# Redesigning an antibody Fv against DsrE

The starting design is an antibody Fv that sits across helices, loops and a strand of the sulfur reduction protein DsrE from Pseudomonadota. Every structure and outcome here comes from a computer prediction, and none is a measurement.

Target sequence: MILFILNNQPYDGSDKTYNALRLIKNVHQKGEEVNVFLMSDAVDLAREATQKPDFYDYDLVAMLKALYDDGADLKVCGTCMARCGINKNQPYFSDDVKGTMDILGDWTIAATKVVTF

Starting design: VH: EVKLVESGPELKKPGETVKISCKASGFTFTRSASNWVKQAPGKGLKWMGWIDIGTGKPTYADDFKGRFAFSLETSASTAYLQINNLKNEDTATYFCARGKGRNSPLSYWGQGTTLTVSS VL: DIVMTQAPATLSVTPGDRVSLSCRASQSIDNYLYWYQQKSHESPRLLLKYIFLRASGIPSRFSGSGSGSDFTLTINSVEPEDVGMYYCQNYKNGRLTFGGGTKLEIK

Co-folded model of the target and the binder:
């Protein structure tokens, strides 16, 4: 299993989140199990209220949801859910995504590789 | 809900052919493979190989190169195991099994198909 | 290429016992080690993945440990429903290899 930890605000004017999702998709397409953990301002990537800006070419939330629906394991830092992101206190697209530091620790130990963006 | 349902029990004679089916329902994982696992009576699990769901390309374990063929009917979400020129040692339960991806642990198992080959 | 050896072949225990099942690989392997339970007349069930991660719905009394070539499944307090066969399995280079299994039975 390969663990991806995302830290950056989606649509922050950079390609960091887009490139993360592109690599996750590529690794997943190669048949490897992928686990995605959203921390800090990256928690907005899984919020219902997060919308693609008109000027951005890629729907990052839709990209994450497609990976989740195709079997990627997704968790979102529970502490960060209430404190981080532009859309804080807005609901997530699933109640099942709430994660803990204990889950992240277990995933980090179990992974063959850990990649952070 | 993901479910794998195999075809019913088979009673065959040596030299005959059998085709076992495994129908997937609720399975949306595009990078998975259908694995086949043999369990002879009173024996352990033996991996026979897999067929890639996306490409239809089979891979056989060394002991299962020859008389064994994996195939897919994608329109029916069904994988097949065919065993030609049946032998008494083919008497076993045959499981289909899948993970979320090709390299993933086998999270989903069929109920098994019992094959008896006797004179 | 990889041979997975399990010991003991049979383990007879009393409910509440802490038990350990051994799985040894013929060479050092990565984290691609999984554990399955098979109860009588049932299909195998995934217990643990990547040495120690419990699959969904698996009770916390099941734990895994090990590295390199030596791995252990531990049942902290055996329950009567835990009777059955236990298999370890390695994945490497497009091949799956099962161990020979350990039978767990209640005295």
């Amino acid at each position: 299993m390969i663990l991806f930890i995302l830290n950056n605000q989606p649509y922050d004017g950079s390609d960091k989140t887009y490139n993360a999702l592109r690599l996750i998709k590529n690794v997943h397409q190669k048949g490897e199990e992928v686990n995605v953990f959203l921390m800090s301002d990256a928690v907005d990537l899984a919020r219902e209220a997060t919308q693609k800006p008109d000027f951005y070419d890629y729907d990052l939330v839709a990209m994450l949801k497609a990976l989740y629906d195709d079997g990627a394991d997704l968790k979102v830092c529970g502490t960060c859910m209430a404190r981080c992101g532009i859309n804080k206190n807005q609901p997530y697209f699933s109640d099942d995504v709430k994660g803990t530091m204990d889950i992240l620790g277990d995933w980090t130990i179990a992974a063959t590789k850990v990649v952070t963006f | 809900e993901v479910k794998l349902v195999e075809s019913g029990p088979e009673l065959k004679k040596p030299g005959e052919t059998v085709k076992i089916s495994c129908k997937a329902s609720g399975f949306t994982f595009t990078r998975s493979a259908s694995n086949w696992v043999k369990q002879a009576p009173g024996k352990g699990l033996k991996w026979m190989g897999w067929i890639d769901i996306g490409t239809g390309k089979p891979t056989y374990a060394d002991d299962f190169k020859g008389r064994f063929a994996f195939s897919l009917e994608t329109s029916a979400s069904t994988a097949y195991l065919q065993i030609n020129n049946l032998k008494n040692e083919d008497t076993a339960t045959y499981f289909c099994a899948r993970g979320k991806g090709r390299n993933s642990p086998l999270s989903y198992w069929g109920q098994g198909t019992t094959l008896t080959v006797s004179s | 290429d990889i041979v997975m050896t399990q010991a003991p072949a049979t383990l007879s225990v009393t409910p509440g016992d802490r038990v350990s099942l051994s799985c040894r690989a013929s060479q050092s392997i990565d984290n691609y080690l999984y554990w399955y339970q098979q109860k009588s007349h049932e299909s195998p069930r995934l217990l643990l993945k990547y040495i120690f991660l419990r699959a969904s719905g698996i009770p916390s009394r099941f734990s895994g440990s090990g590295s390199g070539s030596d791995f252990t499944l531990t049942i902290n307090s055996v329950e009567p429903e835990d009777v059955g066969m236990y298999y370890c399995q390695n994945y490497k280079n497009g091949r799956l290899t099962f161990g020979g299994g350990t039978k767990l039975e209640i005295k």

Numbering runs sequentially along each chain and follows no antibody scheme. Binder residues are labelled heavy or light, and unlabelled residues belong to the target.

CDR-H1 rests against Q29, D70 and G71. CDR-H3 hydrogen-bonds to the backbone of K30 and G31, and its heavy K100 forms a salt bridge with D73. The light chain meets the acidic E32, E33 and D73, while CDR-L2 also covers M1 and a helical patch at D106, I109 and A110.

Each design is compared with the reference, meaning the best design so far, and its changes carry forward only if it becomes the new reference.

1. Heavy F29->Y + heavy R31->Y alters two CDR-H1 residues: the phenylalanine lies against D70 and G71, and the arginine against Q29. The calculation favors this design, which becomes the reference. Heavy Y29 keeps the same partners, while heavy Y31 covers H28 and Q29 and hydrogen-bonds to Q29. Heavy T30 loses its packing against D70. A ring with a polar tip plausibly suits this polar helix surface, though this design cannot separate the two changes.

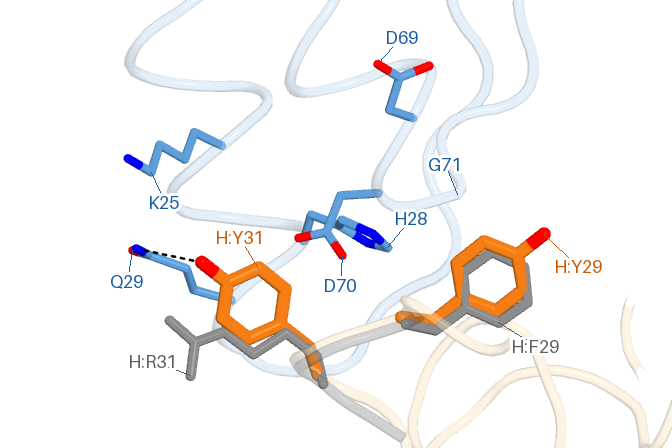
Heavy F29->Y + heavy R31->Y near H28, Q29, D70 and G71, with old side chains in gray, new ones in orange and target residues in blue. Only one of the repeated predictions is pictured each time, with dashes for its possible hydrogen bonds; some don't hold up in repeat predictions, and the text doesn't count them.

2. Heavy N103->K + heavy S104->A moves to CDR-H3, where the asparagine pairs backbone to backbone with G31 and the serine grazes G31 and E33. The calculation is indifferent, so the reference stays. Heavy K103 keeps the backbone bond and adds a salt bridge to E32, and heavy A104 settles against E33, but light Y32 loses its packing with T112. A surface salt bridge may gain little because both charges must shed water to form it.

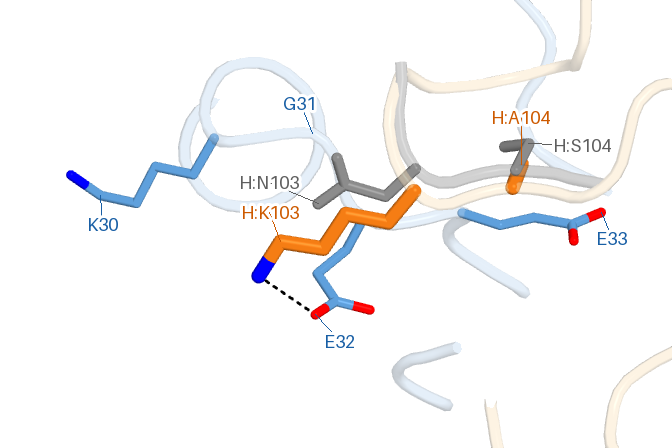
Heavy N103->K + heavy S104->A beside G31, E32 and E33.

3. Heavy G101->A + light I51->V replaces a glycine that only brushes G31 and an isoleucine with no lasting hold on the target. The pair is favored and carried forward. Heavy A101 lightly meets H28, G31, E32 and E33, and heavy K100 gains a backbone hydrogen bond to H28. Light V51 stays out of contact. The added methyl may fill a small gap or restrict the loop's motion, although an indirect effect of the valine is possible.

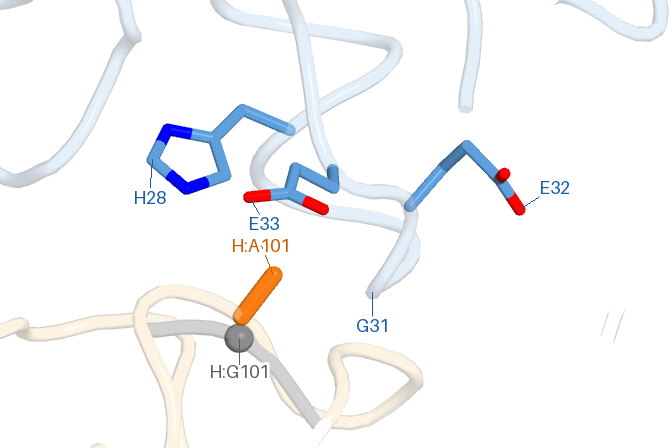
Heavy G101->A among H28, G31, E32 and E33.

4. In heavy N103->K + light D30->E, the asparagine starts out hydrogen-bonded to the G31 backbone, and the CDR-L1 aspartate has no regular partner. The result is neither favored nor disfavored, and neither change is kept. The lysine again bridges to E32 but gives up the asparagine's side-chain bond to G31, perhaps an even trade. Light E30 only skims T112, and heavy S104 gains a hydrogen bond to E33.

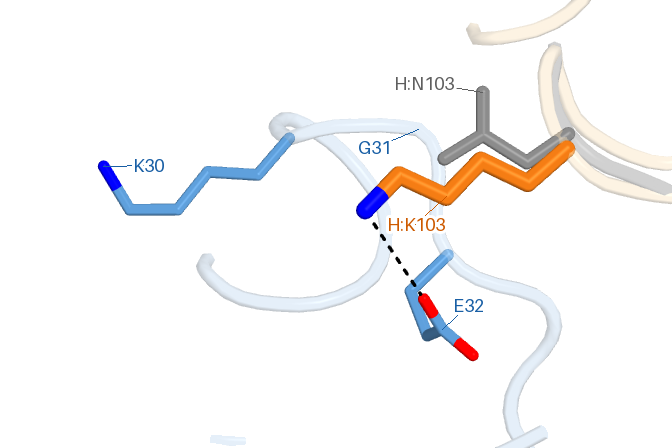
Heavy N103->K next to K30, G31 and E32.

5. Heavy N103->K + heavy S104->A + light Y32->I joins the CDR-H3 pair facing G31 and E33 with a change to a CDR-L1 tyrosine, which hydrogen-bonds to E32 and leans on E32 and T112. The design comes out level with the reference and is set aside. Heavy K103 pairs with E32 and heavy A104 meets E33, while light I32 keeps only a faint touch on T112. Either the tyrosine contributes little or the heavy-chain contacts make up for it.

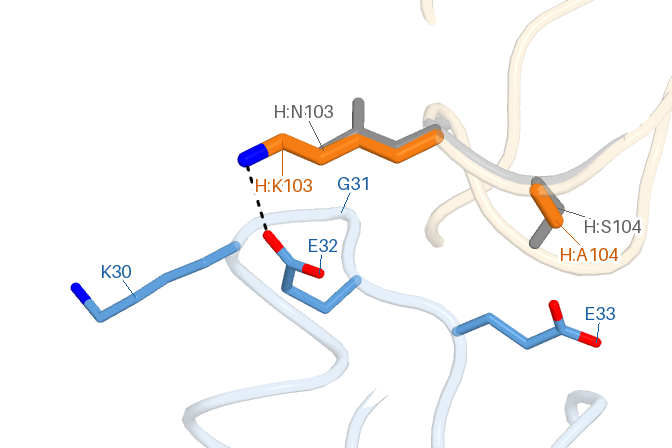
Heavy N103->K + heavy S104->A along the target's K30 to E33 stretch.

6. Heavy Y31->L + light Y50->F changes two tyrosines. The first covers H28 and hydrogen-bonds to Q29; the second, in CDR-L2, covers M1 and hydrogen-bonds to E33. The calculation strongly disfavors the design. Both replacements keep their packing, and the leucine even reaches D70, but both hydroxyl bonds disappear, as does a backbone bond between heavy R102 and G31. Covering polar groups without offering them partners is the likely cost, at either site or both.

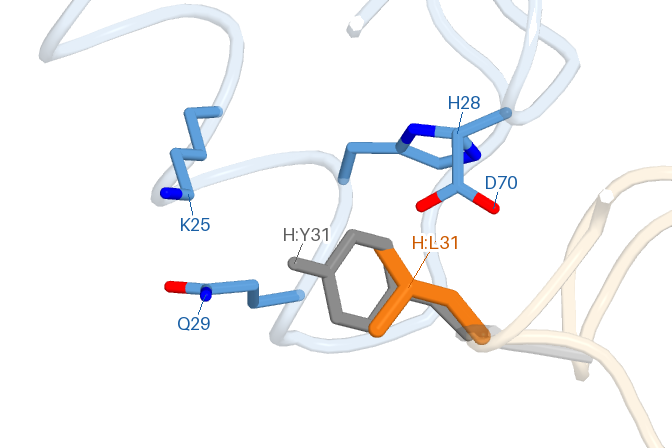
Heavy Y31->L facing H28, Q29 and D70.

7. Heavy Y31->T + light N31->Y + light K49->R replaces the tyrosine on H28 and Q29, a CDR-L1 asparagine bonded to the A110 backbone, and a framework lysine bridging E33 and D73. This combination is heavily disfavored. Heavy T31 hydrogen-bonds to H28 instead of Q29, light Y31 rests on A110 without the bond, and light R49 bridges only to D73. Heavy K100 also loses its links to H28 and D73. The polar network probably depends on side-chain reach and shape, but no single change can be blamed.

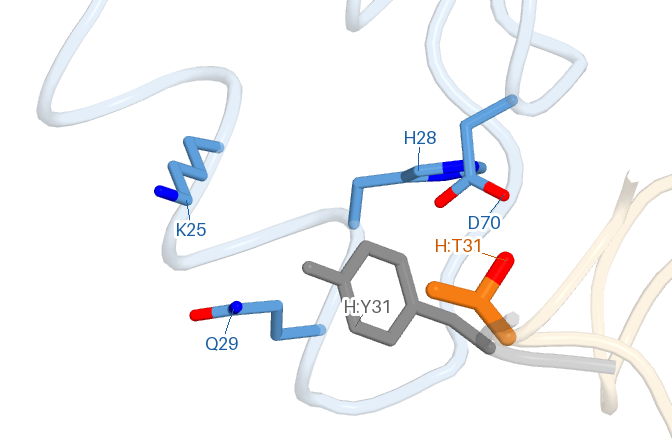
Heavy Y31->T with K25, H28, Q29 and D70.

8. Heavy S104->M + light L53->I exchanges the serine at the edge of E33 and a CDR-L2 leucine lying across D106 and A110. The design is disfavored by the calculation. Heavy M104 presses against E33, while light I53 retains only A110. The salt bridge from heavy K100 to D73 and the backbone bond from heavy R102 to G31 are lost. Isoleucine's earlier branch may fit the helix less well, or methionine's bulk may displace CDR-H3.

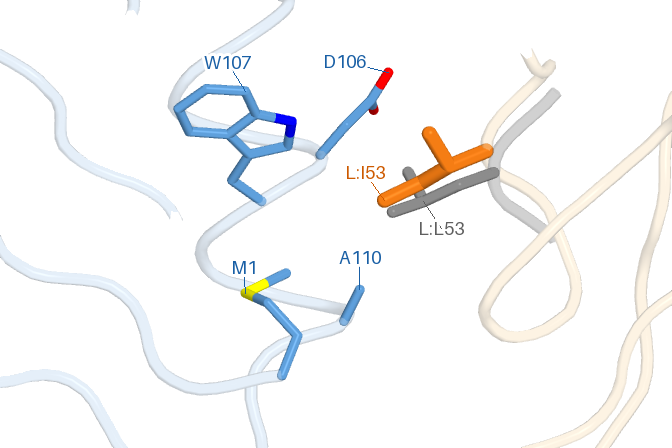
Light L53->I near D106, W107 and A110.

9. Heavy Y29->F + light Y32->V restores the original ring against D70 and G71 and shortens the residue on E32 and T112. The calculation shows no real preference, and the reference stands. Heavy F29 sits as the tyrosine does, light V32 leaves the target, and heavy R102 loses its backbone pairing with G31. Both tyrosines appear dispensable, which points to heavy Y31 as the likelier source of the gain in design 1.

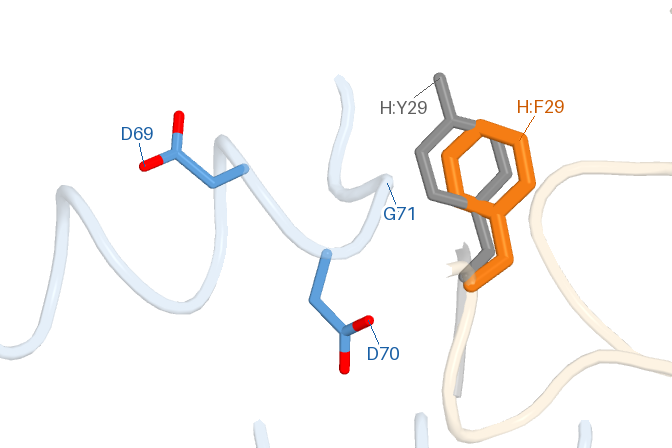
Heavy Y29->F beside D69, D70 and G71.

10. Heavy S104->A + heavy S107->E + light Y32->I changes the serine grazing E33, a CDR-H3 serine clear of the target, and the tyrosine on E32 and T112. The outcome is neutral, so nothing carries forward. Heavy A104 rests on E33, and neither of the other new residues holds a contact. Light Y50 gains a bond to the M1 backbone, while heavy K100 and light K49 both lose their salt bridges to D73. Those bridges seem expendable in this setting.

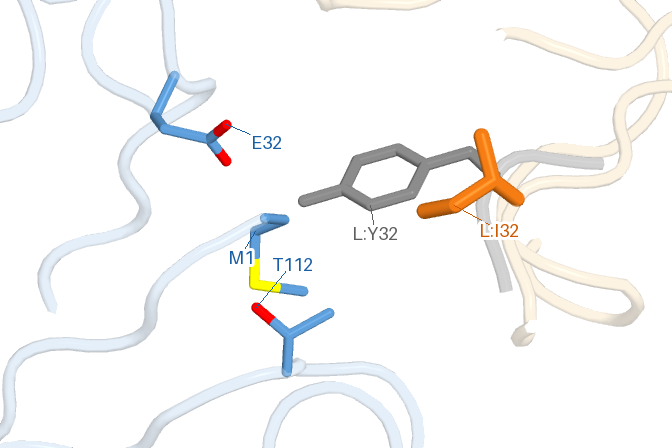
Light Y32->I with M1, E32 and T112.

11. Heavy A101->G + heavy S107->E removes the methyl near H28, G31, E32 and E33 and again replaces the noncontacting serine. The calculation disfavors it. Heavy G101 no longer reaches E32 or E33, heavy K100 loses its backbone bond to H28, and heavy E107 finds no partner. Since the glutamate is tolerated in design 10, losing the alanine is the probable cause, in agreement with design 3.

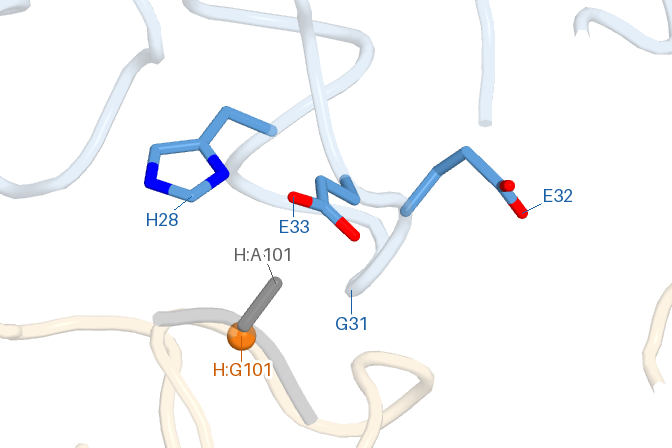
Heavy A101->G opposite H28, G31, E32 and E33.

12. Heavy N103->K + light I29->V + light L96->F changes the asparagine on G31 and two residues, in CDR-L1 and CDR-L3, that lack stable target contacts. This design is favored and becomes the reference. Heavy K103 bridges to E32 and heavy S104 hydrogen-bonds to E33, although heavy K100 loses its bond to H28. Neither new light-chain residue engages the target. Earlier designs with this lysine are neutral, so the contacts do not explain the gain; the light-chain changes may help by adjusting packing within the Fv.

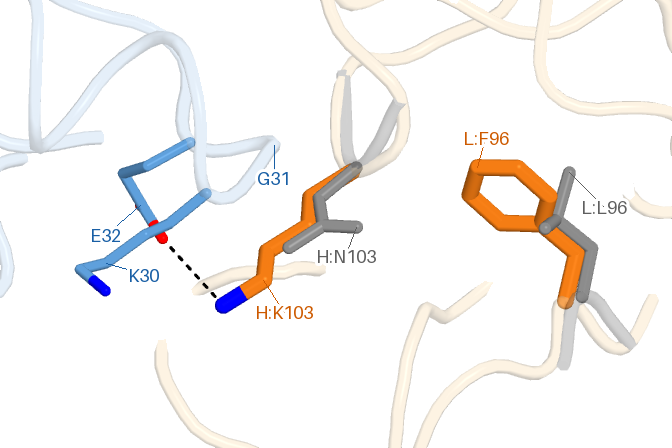
Heavy N103->K + light L96->F, shown with K30, G31 and E32.

13. Light Y32->I + light L53->Y replaces the tyrosine on E32 and T112 and the leucine on D106 and A110. It is disfavored by a wide margin. Light I32 holds only T112. Light Y53 keeps D106 and hydrogen-bonds to W107 but leaves A110, and light N31 loses its bond to the A110 backbone. Extra packing from heavy Y31 and light Y50 does not compensate. Because light I32 is tolerated earlier, the likelier problem is the larger ring shifting the fit along the helix.

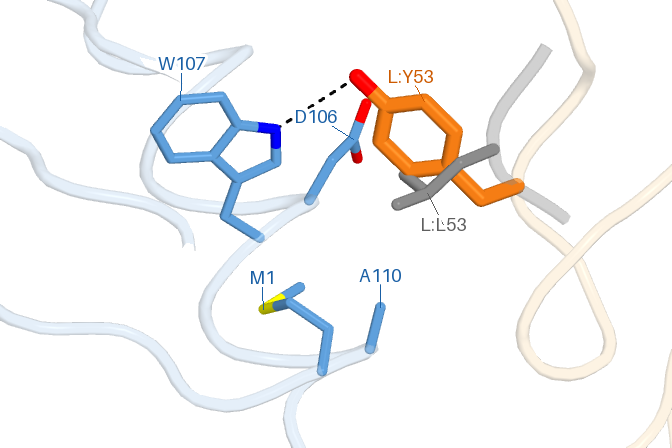
Light L53->Y alongside D106, W107 and A110.

14. Heavy A101->T + light K49->N enlarges the alanine near the G31 loop and replaces the lysine bridging E33 and D73. The calculation sharply disfavors the pair. Heavy T101 hydrogen-bonds to the G31 backbone, but heavy R102 loses its own bond there. Light N49 scarcely reaches E33 and forms neither salt bridge. Removing a positive charge from this acidic patch is a plausible cost, as is crowding by threonine.

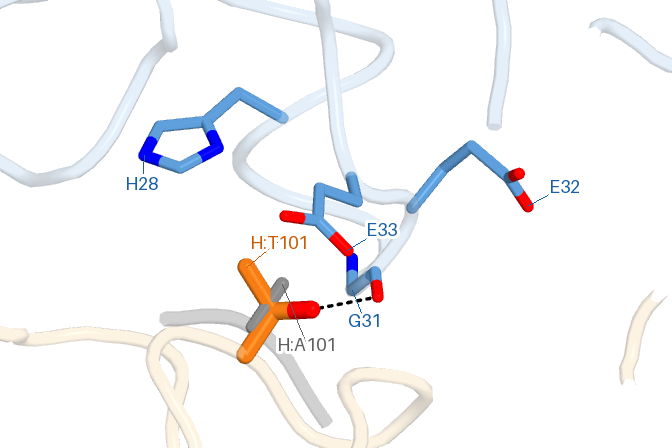
Heavy A101->T amid H28, G31, E32 and E33.

The best overall is design 12, which is strongly favored over the start and has a confidently predicted interface. It carries heavy F29->Y + heavy R31->Y + heavy G101->A + heavy N103->K + light I29->V + light I51->V + light L96->F.

Final design: VH: EVKLVESGPELKKPGETVKISCKASGFTYTYSASNWVKQAPGKGLKWMGWIDIGTGKPTYADDFKGRFAFSLETSASTAYLQINNLKNEDTATYFCARGKARKSPLSYWGQGTTLTVSS VL: DIVMTQAPATLSVTPGDRVSLSCRASQSVDNYLYWYQQKSHESPRLLLKYVFLRASGIPSRFSGSGSGSDFTLTINSVEPEDVGMYYCQNYKNGRFTFGGGTKLEIK

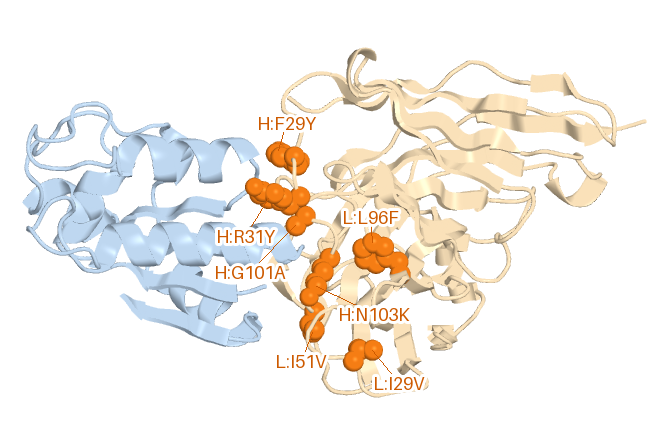
The whole final complex, with the target in pale blue, the binder in pale orange and side chains that differ from the start as orange spheres.

The predictions favor a binder that follows the target's backbone around G31 and supplies partners for nearby polar side chains, though each preference is inferred from combined changes. On the heavy chain, this means an aromatic ring at 29 and threonine at 30 against D70, tyrosine at 31 over H28 and Q29, and a small alanine at 101. Lysine at heavy 103 suits E32 but shows no clear benefit of its own. On the light chain, it means lysine at 49 and tyrosine at 50 for E33, asparagine at 31 for the A110 backbone, and phenylalanine at 52 with leucine at 53 across the helix. Light 32 tolerates smaller hydrophobic residues.

The calculation disfavors designs that remove the hydroxyls of heavy Y31 and light Y50 together, break the bridge from light K49 to E33, reshape light L53, or shrink or enlarge heavy A101.